The target, a YdhG-like domain-containing protein from an unclassified Bacteroides: MNDDPKVIEYINAAQSHQKEIMLTIRKMIFELVPDVGEAIKWGTPVYSRIKNICYMAAFKKHVTFAFYNGQMLKDPDGILEGTGKMMKHIKFKKIEDVDQEQIKKWILEGFYV

The starting nanobody: QVQLVESGGGLVQAGGSLRLSCAASESTDDFYAMGWFRQAPGPEREFVATIGWYPGGTYYRNSVKGRFTISRDNAKNTVYLQMNNMKPEDTAVYYCAALLRPSAFSEEGFDYWGQGTQVTVSS

Computed backbone of the complex, before any changes:
């Protein structure tokens, strides 16, 4: 319903392990935020409610999952990266790097303003 | 510190072709994308094209689509802009730029910039 075929094209064009990572993240977002908006913005999949909340992006060797207001996320162990004031991200090189329990918590926090 | 060096600019007749090159001083493996902007007399650099790491990551300004082609040679850390069927309105200083993370396709969104190379299209 709120999905965008251009996001699927983006995901399918990536390397096989990156595709698996991105499909896993996408599944978690739609399960937790059923009314989420999905679109390609600035060359990357972006997820929104009222405003842009997070994106995922395939680089040469990893997938980045980033939150625009990531400074607000609970991260006592300092897992999130980023030198900017608000945006924080995490990088995944393989599917085993995706801690689904932690990622789901951040998805809920990011979308619940 | 990454340096971007453009080459291949010059004078060309309308309808002609030029190929620009942009060499990076270091590996570009960690960049999200590389691209080209141009500046005619005026206040802003305008987006021309970007290229990412896979086929779906290439984007063009509408006015150059079908005439310009961006490509890359990863072994040389080099991005190219093939400019065909050039028009006087393509006259500008062309800048290579690099994007560390997804951001607006604008001067403010890109992280590294070359010094520019002049392209002049005569009628």
């Amino acid at each position: 319903m709120n999905d965008d075929p251009k996001v699927i094209e983006y995901i399918n064009a990536a390397q096989s392990h990156q595709k698996e990572i991105m499909l896993t993240i996408r599944k978690m977002i739609f399960e937790l935020v059923p009314d989420v908006g999905e679109a390609i913005k600035w060359g990357t999949p972006v997820y929104s409610r009222i405003k842009n909340i997070c994106y995922m992006a395939a680089f040469k060797k990893h997938v980045t999952f980033a939150f625009y207001n990531g400074q607000m996320l609970k991260d006592p162990d300092g897992i999130l990266e980023g030198t900017g004031k608000m945006m924080k991200h995490i990088k995944f090189k393989k599917i085993e790097d995706v801690d689904q329990e932690q990622i789901k918590k951040w998805i809920l926090e990011g979308f619940y303003v | 510190q990454v340096q971007l060096v453009e080459s291949g600019g010059g004078l060309v007749q309308a309808g002609g072709s030029l190929r620009l090159s942009c060499a990076a001083s270091e590996s570009t493996d960690d960049f999200y994308a590389m691209g080209w902007f141009r500046q005619a007399p005026g206040p802003e650099r305008e987006f021309v094209a970007t290229i990412g790491w896979y086929p779906g990551g290439t984007y063009y300004r509408n006015s150059v689509k079908g005439r310009f082609t961006i490509s890359r040679d990863n072994a040389k850390n080099t991005v190219y802009l093939q400019m065909n069927n050039m028009k006087p309105e393509d006259t500008a200083v062309y800048y290579c730029a690099a994007l560390l993370r997804p951001s607006a396709f604008s001067e403010e969104g890109f992280d590294y910039w070359g010094q520019g190379t002049q392209v002049t299209v005569s009628s």

The site combined small residues, aromatic rings and a positively charged loop. Binder Tyr32, in CDR1, lay against target Ala57 and Phe59 and hydrogen-bonded to Tyr10 and the Gly43 backbone, while binder Asp29 paired with target Lys60 and Lys61. CDR2 covered the target's Ala13, Ala14 and Ala58, and CDR3 met its Trp42, Thr44 and Tyr55. Numbering is sequential along each chain, not by an antibody scheme. All structures and outcomes were computed predictions, not measurements.

The first variant, Asp29Met/Leu100Val, replaced the acid between the target lysines and a leucine that grazed target Phe59. Predicted affinity decreased sharply, and no reliable binding orientation emerged. Methionine cannot form salt bridges, which may explain the loss. The starting sequence remained the working design.

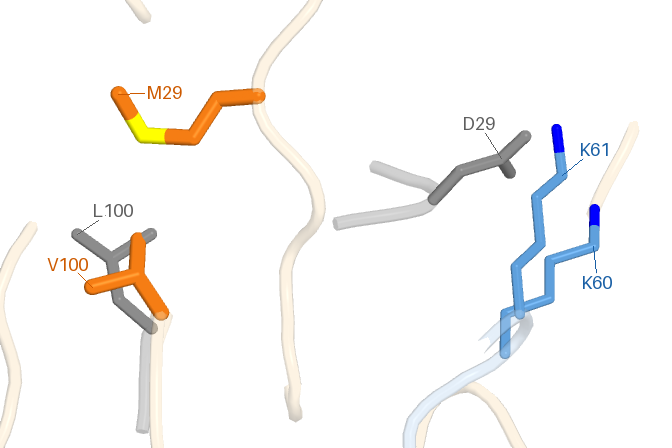
Asp29Met/Leu100Val on the earlier pose near target Lys60 and Lys61, with old side chains gray, new ones orange and target residues blue. Each close-up shows one of several predicted models, with close polar atoms joined by dashes; the text follows the consensus of the predictions, so the two can differ.

Asp29Glu/Ala104Asp lengthened the same acid and put a charge where alanine had brushed target Trp42. The predicted loss was large, with no dependable pose. Preserving the charge at 29 was not enough: either its reach mattered, or a carboxylate was unwelcome beside the indole.

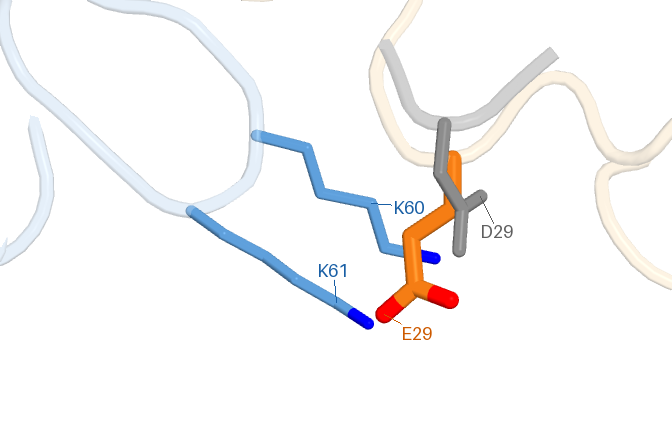
Asp29Glu on the earlier pose, beside target Lys60 and Lys61.

Tyr32Gln/Arg101Tyr changed the ring on target Ala57 and Phe59, along with an arginine at the edge of target Tyr55 and Phe59. It scored far below the working design and could not be placed with confidence. Glutamine can hydrogen-bond, but probably could not replace the ring's broad packing surface.

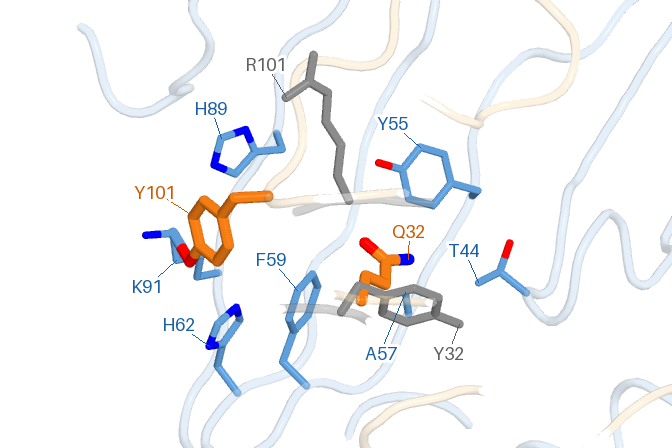
Tyr32Gln/Arg101Tyr among target residues including Thr44, Tyr55, Ala57 and Phe59.

In Tyr54Ser/Leu100Phe, the side chain covering target Ala13, Ala14 and Ala58 shrank, and the one skimming Phe59 grew. The predicted effect was strongly negative, leaving the pose uncertain. Serine was probably too small and polar to cover the alanine methyl groups.

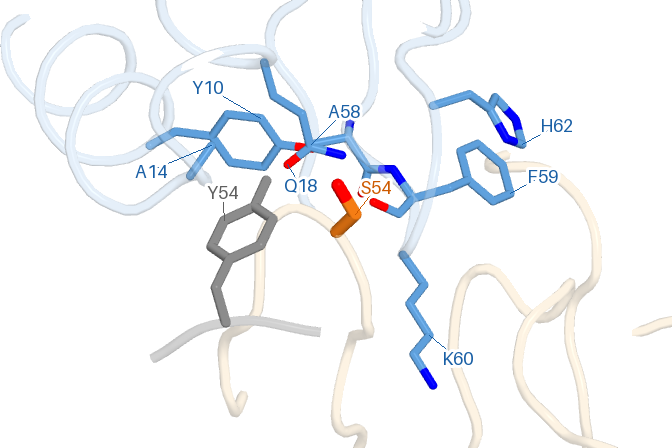
Tyr54Ser on the earlier pose, near target Tyr10, Ala14 and Ala58.

Tyr32Val/Trp53Tyr altered two rings that shared target Phe59, with the tryptophan also resting on Lys60. Predicted affinity fell steeply, and no convincing complex formed. Valine lacks tyrosine's reach and hydroxyl, though the smaller ring at 53 may also have contributed.

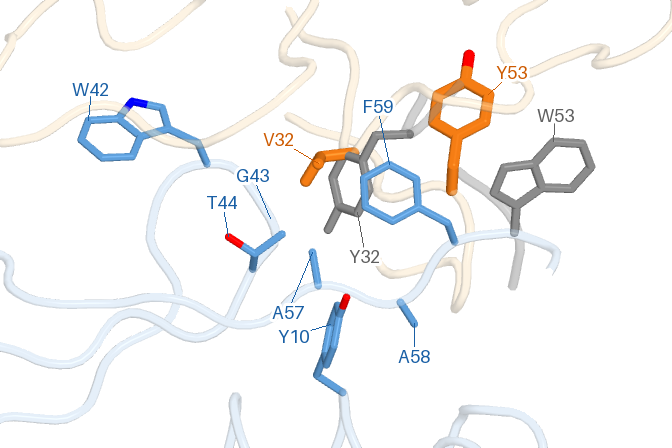
Tyr32Val/Trp53Tyr with target Tyr10, Gly43, Ala57 and Phe59.

Phe31Trp/Tyr59Lys enlarged a ring in marginal contact with target Phe59 and replaced the tyrosine lying on target Gly43. The result was a predicted loss. Binder Trp31 stayed peripheral, and Lys59 found no lasting partner. Binder Tyr32 also lost its bond to target Tyr10, while Pro55 took over from Tyr54 on target Ala13 and Ala14. Glycine exposes the backbone, which probably suited a flat ring better than a flexible cation.

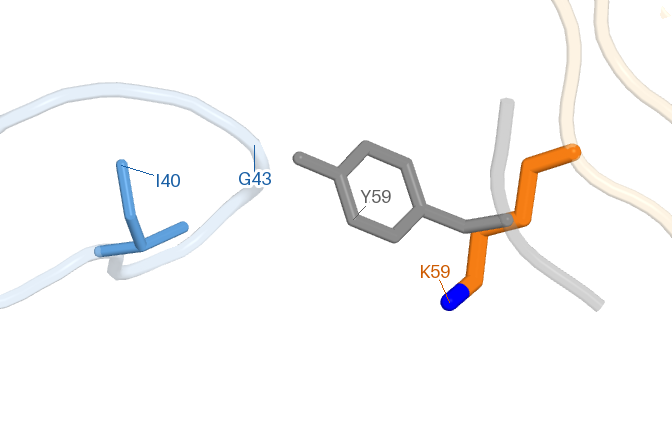
Tyr59Lys beside target Ile40 and Gly43.

Asp29Thr/Leu100Ile placed beta-branched residues at the lysine-pairing position and at the margin of target Phe59. The pair was expected to reduce affinity greatly and gave no trustworthy pose. Loss of the salt bridges was a plausible cause, but could not be separated from the change at 100.

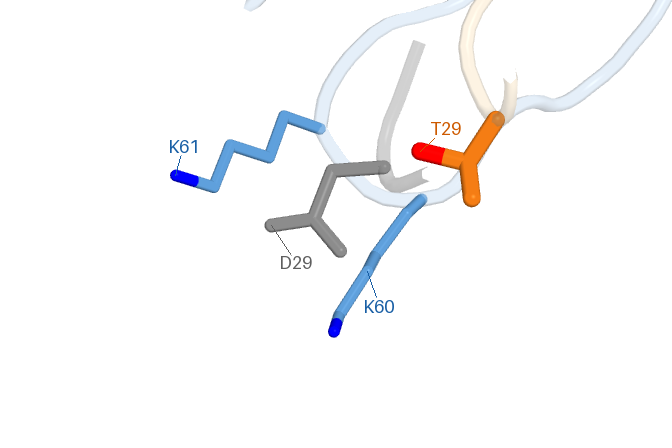
Asp29Thr beside target Lys60 and Lys61.

Pro55Leu/Ala104Pro changed two residues that only just reached target Ala13 and Trp42, respectively. Predicted affinity increased, and this became the working design. Leu55 nestled among target Tyr10, Ala13, Ala14 and Ala58, while Pro104 rested on Trp42. Binder Tyr32 added packing and a hydrogen bond to target Thr44. Binder Tyr54 now lay on target Lys60, where Asp29 and Trp53 lost their packing, and Trp53 also left target Phe59. Both substitutions covered more nonpolar surface, so either could have driven the gain.

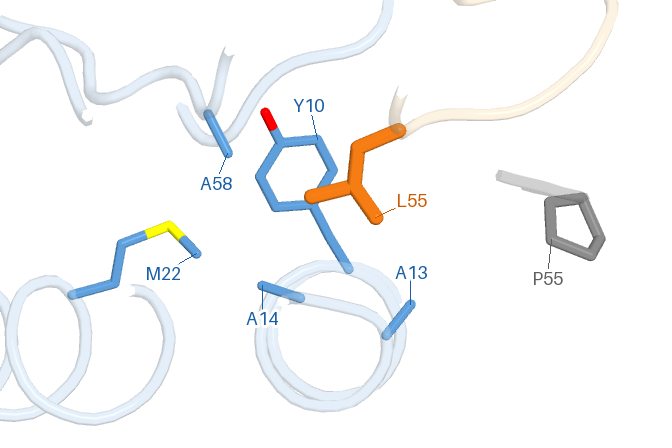
Pro55Leu near target Tyr10, Ala13, Ala14 and Ala58, with the old binder laid onto the new pose.

Tyr54Asp/Phe105Glu put acids in place of the rings on target Lys60 and Trp42. A large predicted loss followed, without a credible pose. Any attraction to the lysine apparently failed to compensate for removing two aromatic surfaces.

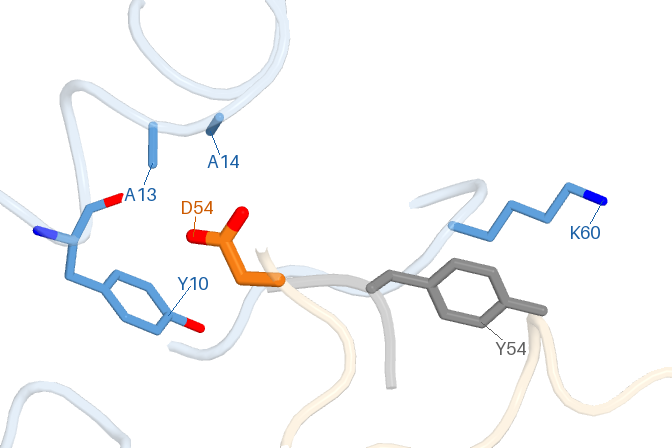
Tyr54Asp on the earlier pose, with target Tyr10, Ala13, Ala14 and Lys60.

Asp29Gly/Phe105Asp removed the partner of both target lysines and the phenyl ring on Trp42. It scored below the working design. The binder shifted: Gly29 held no stable contact, Asp105 merely brushed target Gly84, and Pro104 left Trp42, although binder Tyr59 reached target Ile40. The shift suggested that the replaced side chains had helped set the orientation.

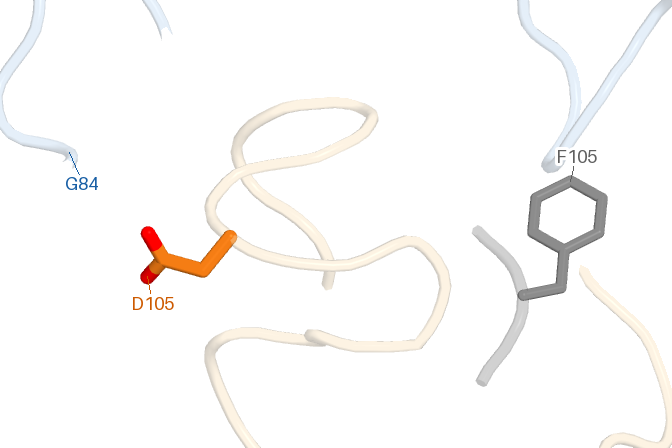
Phe105Asp near target Gly84, with the old binder laid onto the new pose.

Tyr54Trp/Ser103Gly enlarged the ring on target Lys60 and trimmed a residue at the fringe of Trp42. This brought a predicted gain, and both substitutions entered the working design. Trp54 spanned target Phe59 and Lys60, while Gly103 remained marginal. Binder Tyr32 exchanged its hydrogen bonds to the target's Tyr10 and Thr44 side chains for bonds to the Trp42 and Thr44 backbone, and Asp29 lost its bridge to Lys61. The broader indole plausibly improved packing, though glycine may also have relaxed CDR3.

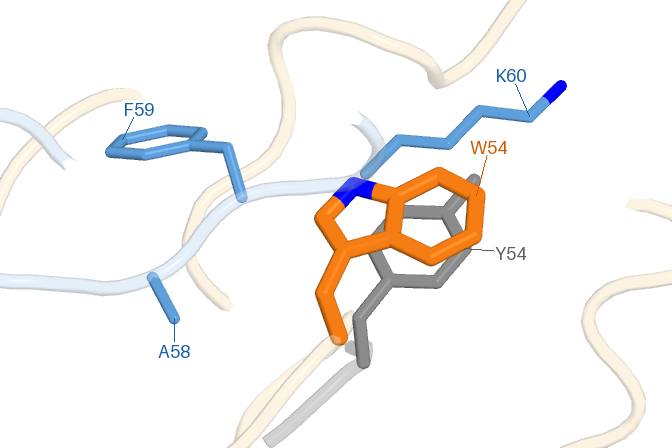
Tyr54Trp with target Ala58, Phe59 and Lys60.

Leu55Gln/Phe105Met replaced the leucine on the target's alanine patch and the ring on its Trp42. Predicted affinity decreased greatly. Yet Gln55 kept most of the packing and hydrogen-bonded to the target Tyr10 backbone, and Met105 still met Trp42. The contacts alone did not explain so large a loss, but stripping water from an amide in a nonpolar patch may have been costly.

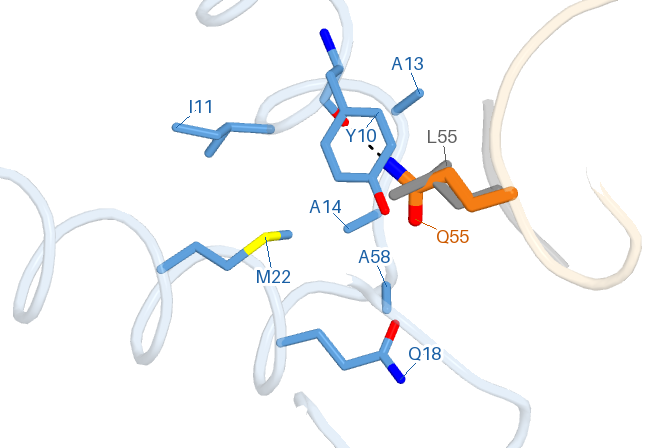
Leu55Gln amid target Tyr10, Ala13, Ala14 and Ala58.

Trp54Tyr/Phe105Tyr put tyrosines in place of the indole on target Phe59 and Lys60 and the phenyl on Trp42. The predicted effect was negative. Tyr54 kept both partners and added others, including hydrogen bonds to target Gln15 and Gln18, and Asp29 regained target Lys61. Tyr105, however, scarcely reached Trp42 and Gly43. Looser packing there may have outweighed the new polar contacts, which must compete with water.

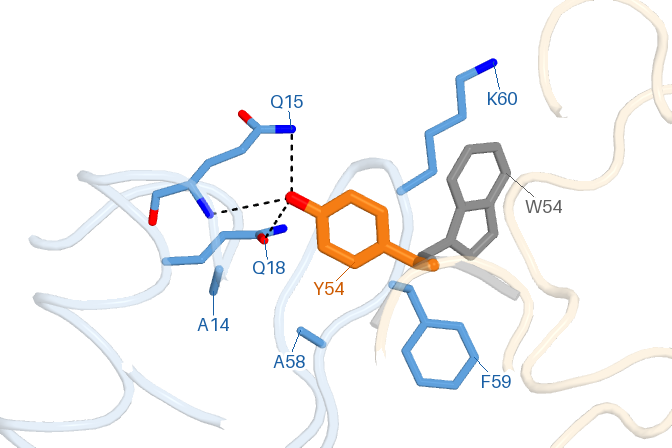
Trp54Tyr with target Gln15, Gln18, Phe59 and Lys60.

Leu55Asp/Arg101His changed the leucine on the alanine patch and an arginine lightly touching target Tyr55 and Met87. The variant scored far below the working design, with its pose unresolved. A carboxylate probably fitted poorly among methyl groups that offered no countercharge.

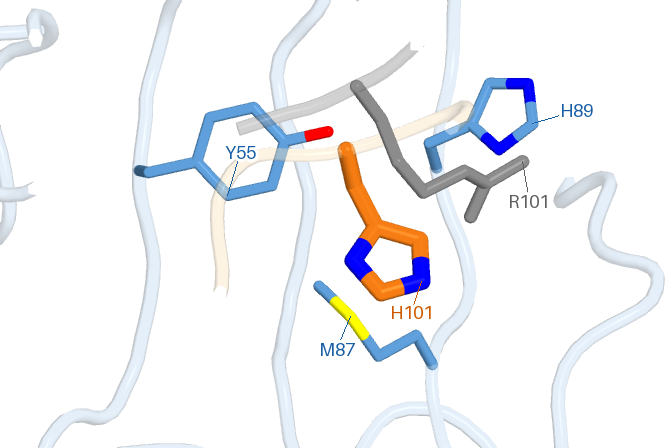
Arg101His near target Tyr55, Met87 and His89.

Asp29Gly/Pro104Ser replaced the acid paired with target Lys60 and the proline on Trp42. The predicted loss was severe. Gly29 only grazed target Phe59 and Lys60, and Ser104 made little contact with Trp42. Giving up a salt bridge and ring packing together was the likely cause.

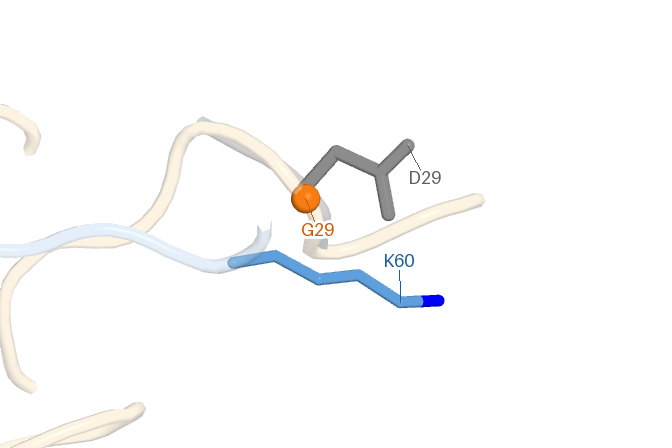
Asp29Gly beside target Lys60.

Leu55Phe/Arg101Phe introduced rings at the alanine patch and at the position skirting target Tyr55 and Met87. These were expected to reduce affinity. Phe55 kept target Ala14 and Ala58 but traded Tyr10 and Ala13 for Gln18 and Phe59. Phe101 reached target Thr83 and His89, while binder Tyr32 lost its bond to the Trp42 backbone. Shape, as well as hydrophobicity, may have mattered at 55.

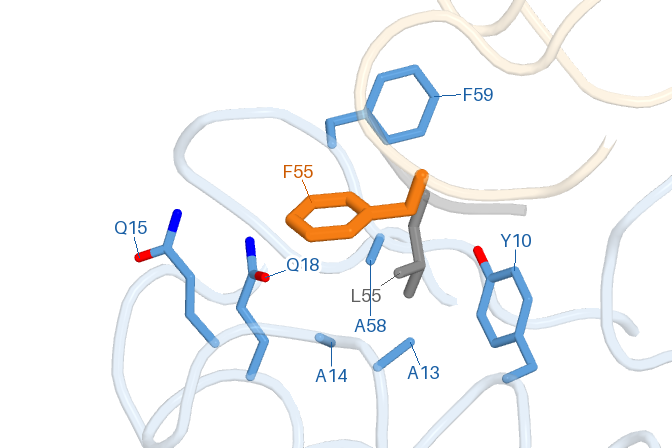
Leu55Phe with target Tyr10, Ala13, Ala14, Gln18, Ala58 and Phe59.

Tyr59Arg/Pro104Thr exchanged the rings lying on target Gly43 and Trp42 for polar side chains. Predicted affinity dropped sharply. Arg59 had no consistent partner, and Thr104 only skimmed Trp42, suggesting that the binder had loosened its hold on this target loop.

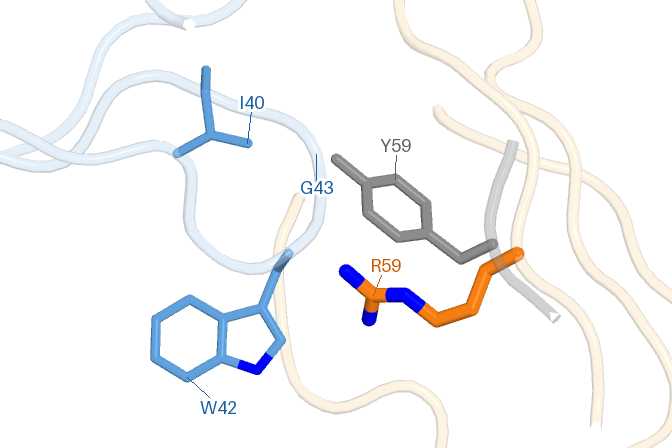
Tyr59Arg near target Ile40, Trp42 and Gly43.

The best design overall carried Tyr54Trp/Pro55Leu/Ser103Gly/Ala104Pro. Its predicted affinity was far above that of the starting nanobody, although confidence in the modelled interface was only moderate.

Its sequence: QVQLVESGGGLVQAGGSLRLSCAASESTDDFYAMGWFRQAPGPEREFVATIGWWLGGTYYRNSVKGRFTISRDNAKNTVYLQMNNMKPEDTAVYYCAALLRPGPFSEEGFDYWGQGTQVTVSS

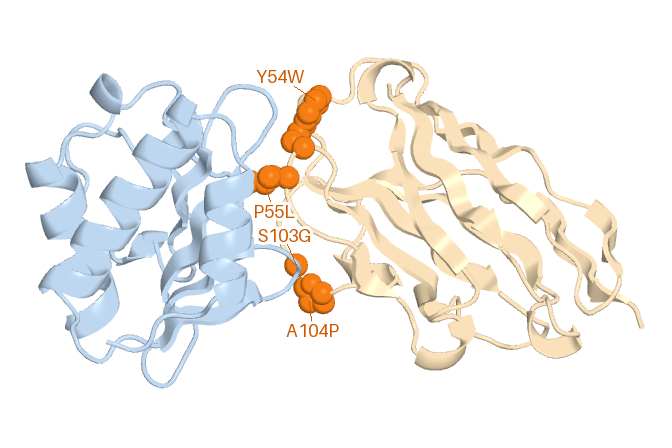
The final complex, with the target pale blue, the binder pale orange and side chains that differ from the start as orange spheres.

Against this target, the predictions favored closely fitted nonpolar surfaces supported by a few polar contacts. In CDR2, that meant leucine at 55 on target Tyr10 and the alanines, tryptophan at 54 across target Phe59 and Lys60, and tyrosine at 59 over target Gly43. In CDR3, Pro104 and Phe105 shared target Trp42, while Pro102, never varied, met target Thr44 and Tyr55. In CDR1, Tyr32 supplied both a packing ring and hydrogen bonds to the target backbone, and Asp29 paired with Lys60.

The predictions disfavored removing the ring at 32 or the aspartate at 29, small polar residues at 54 or 104, polar or aromatic residues at 55, cations at 59 and acids at 105. Because every substitution was made as part of a pair, these single-position preferences remain inferences.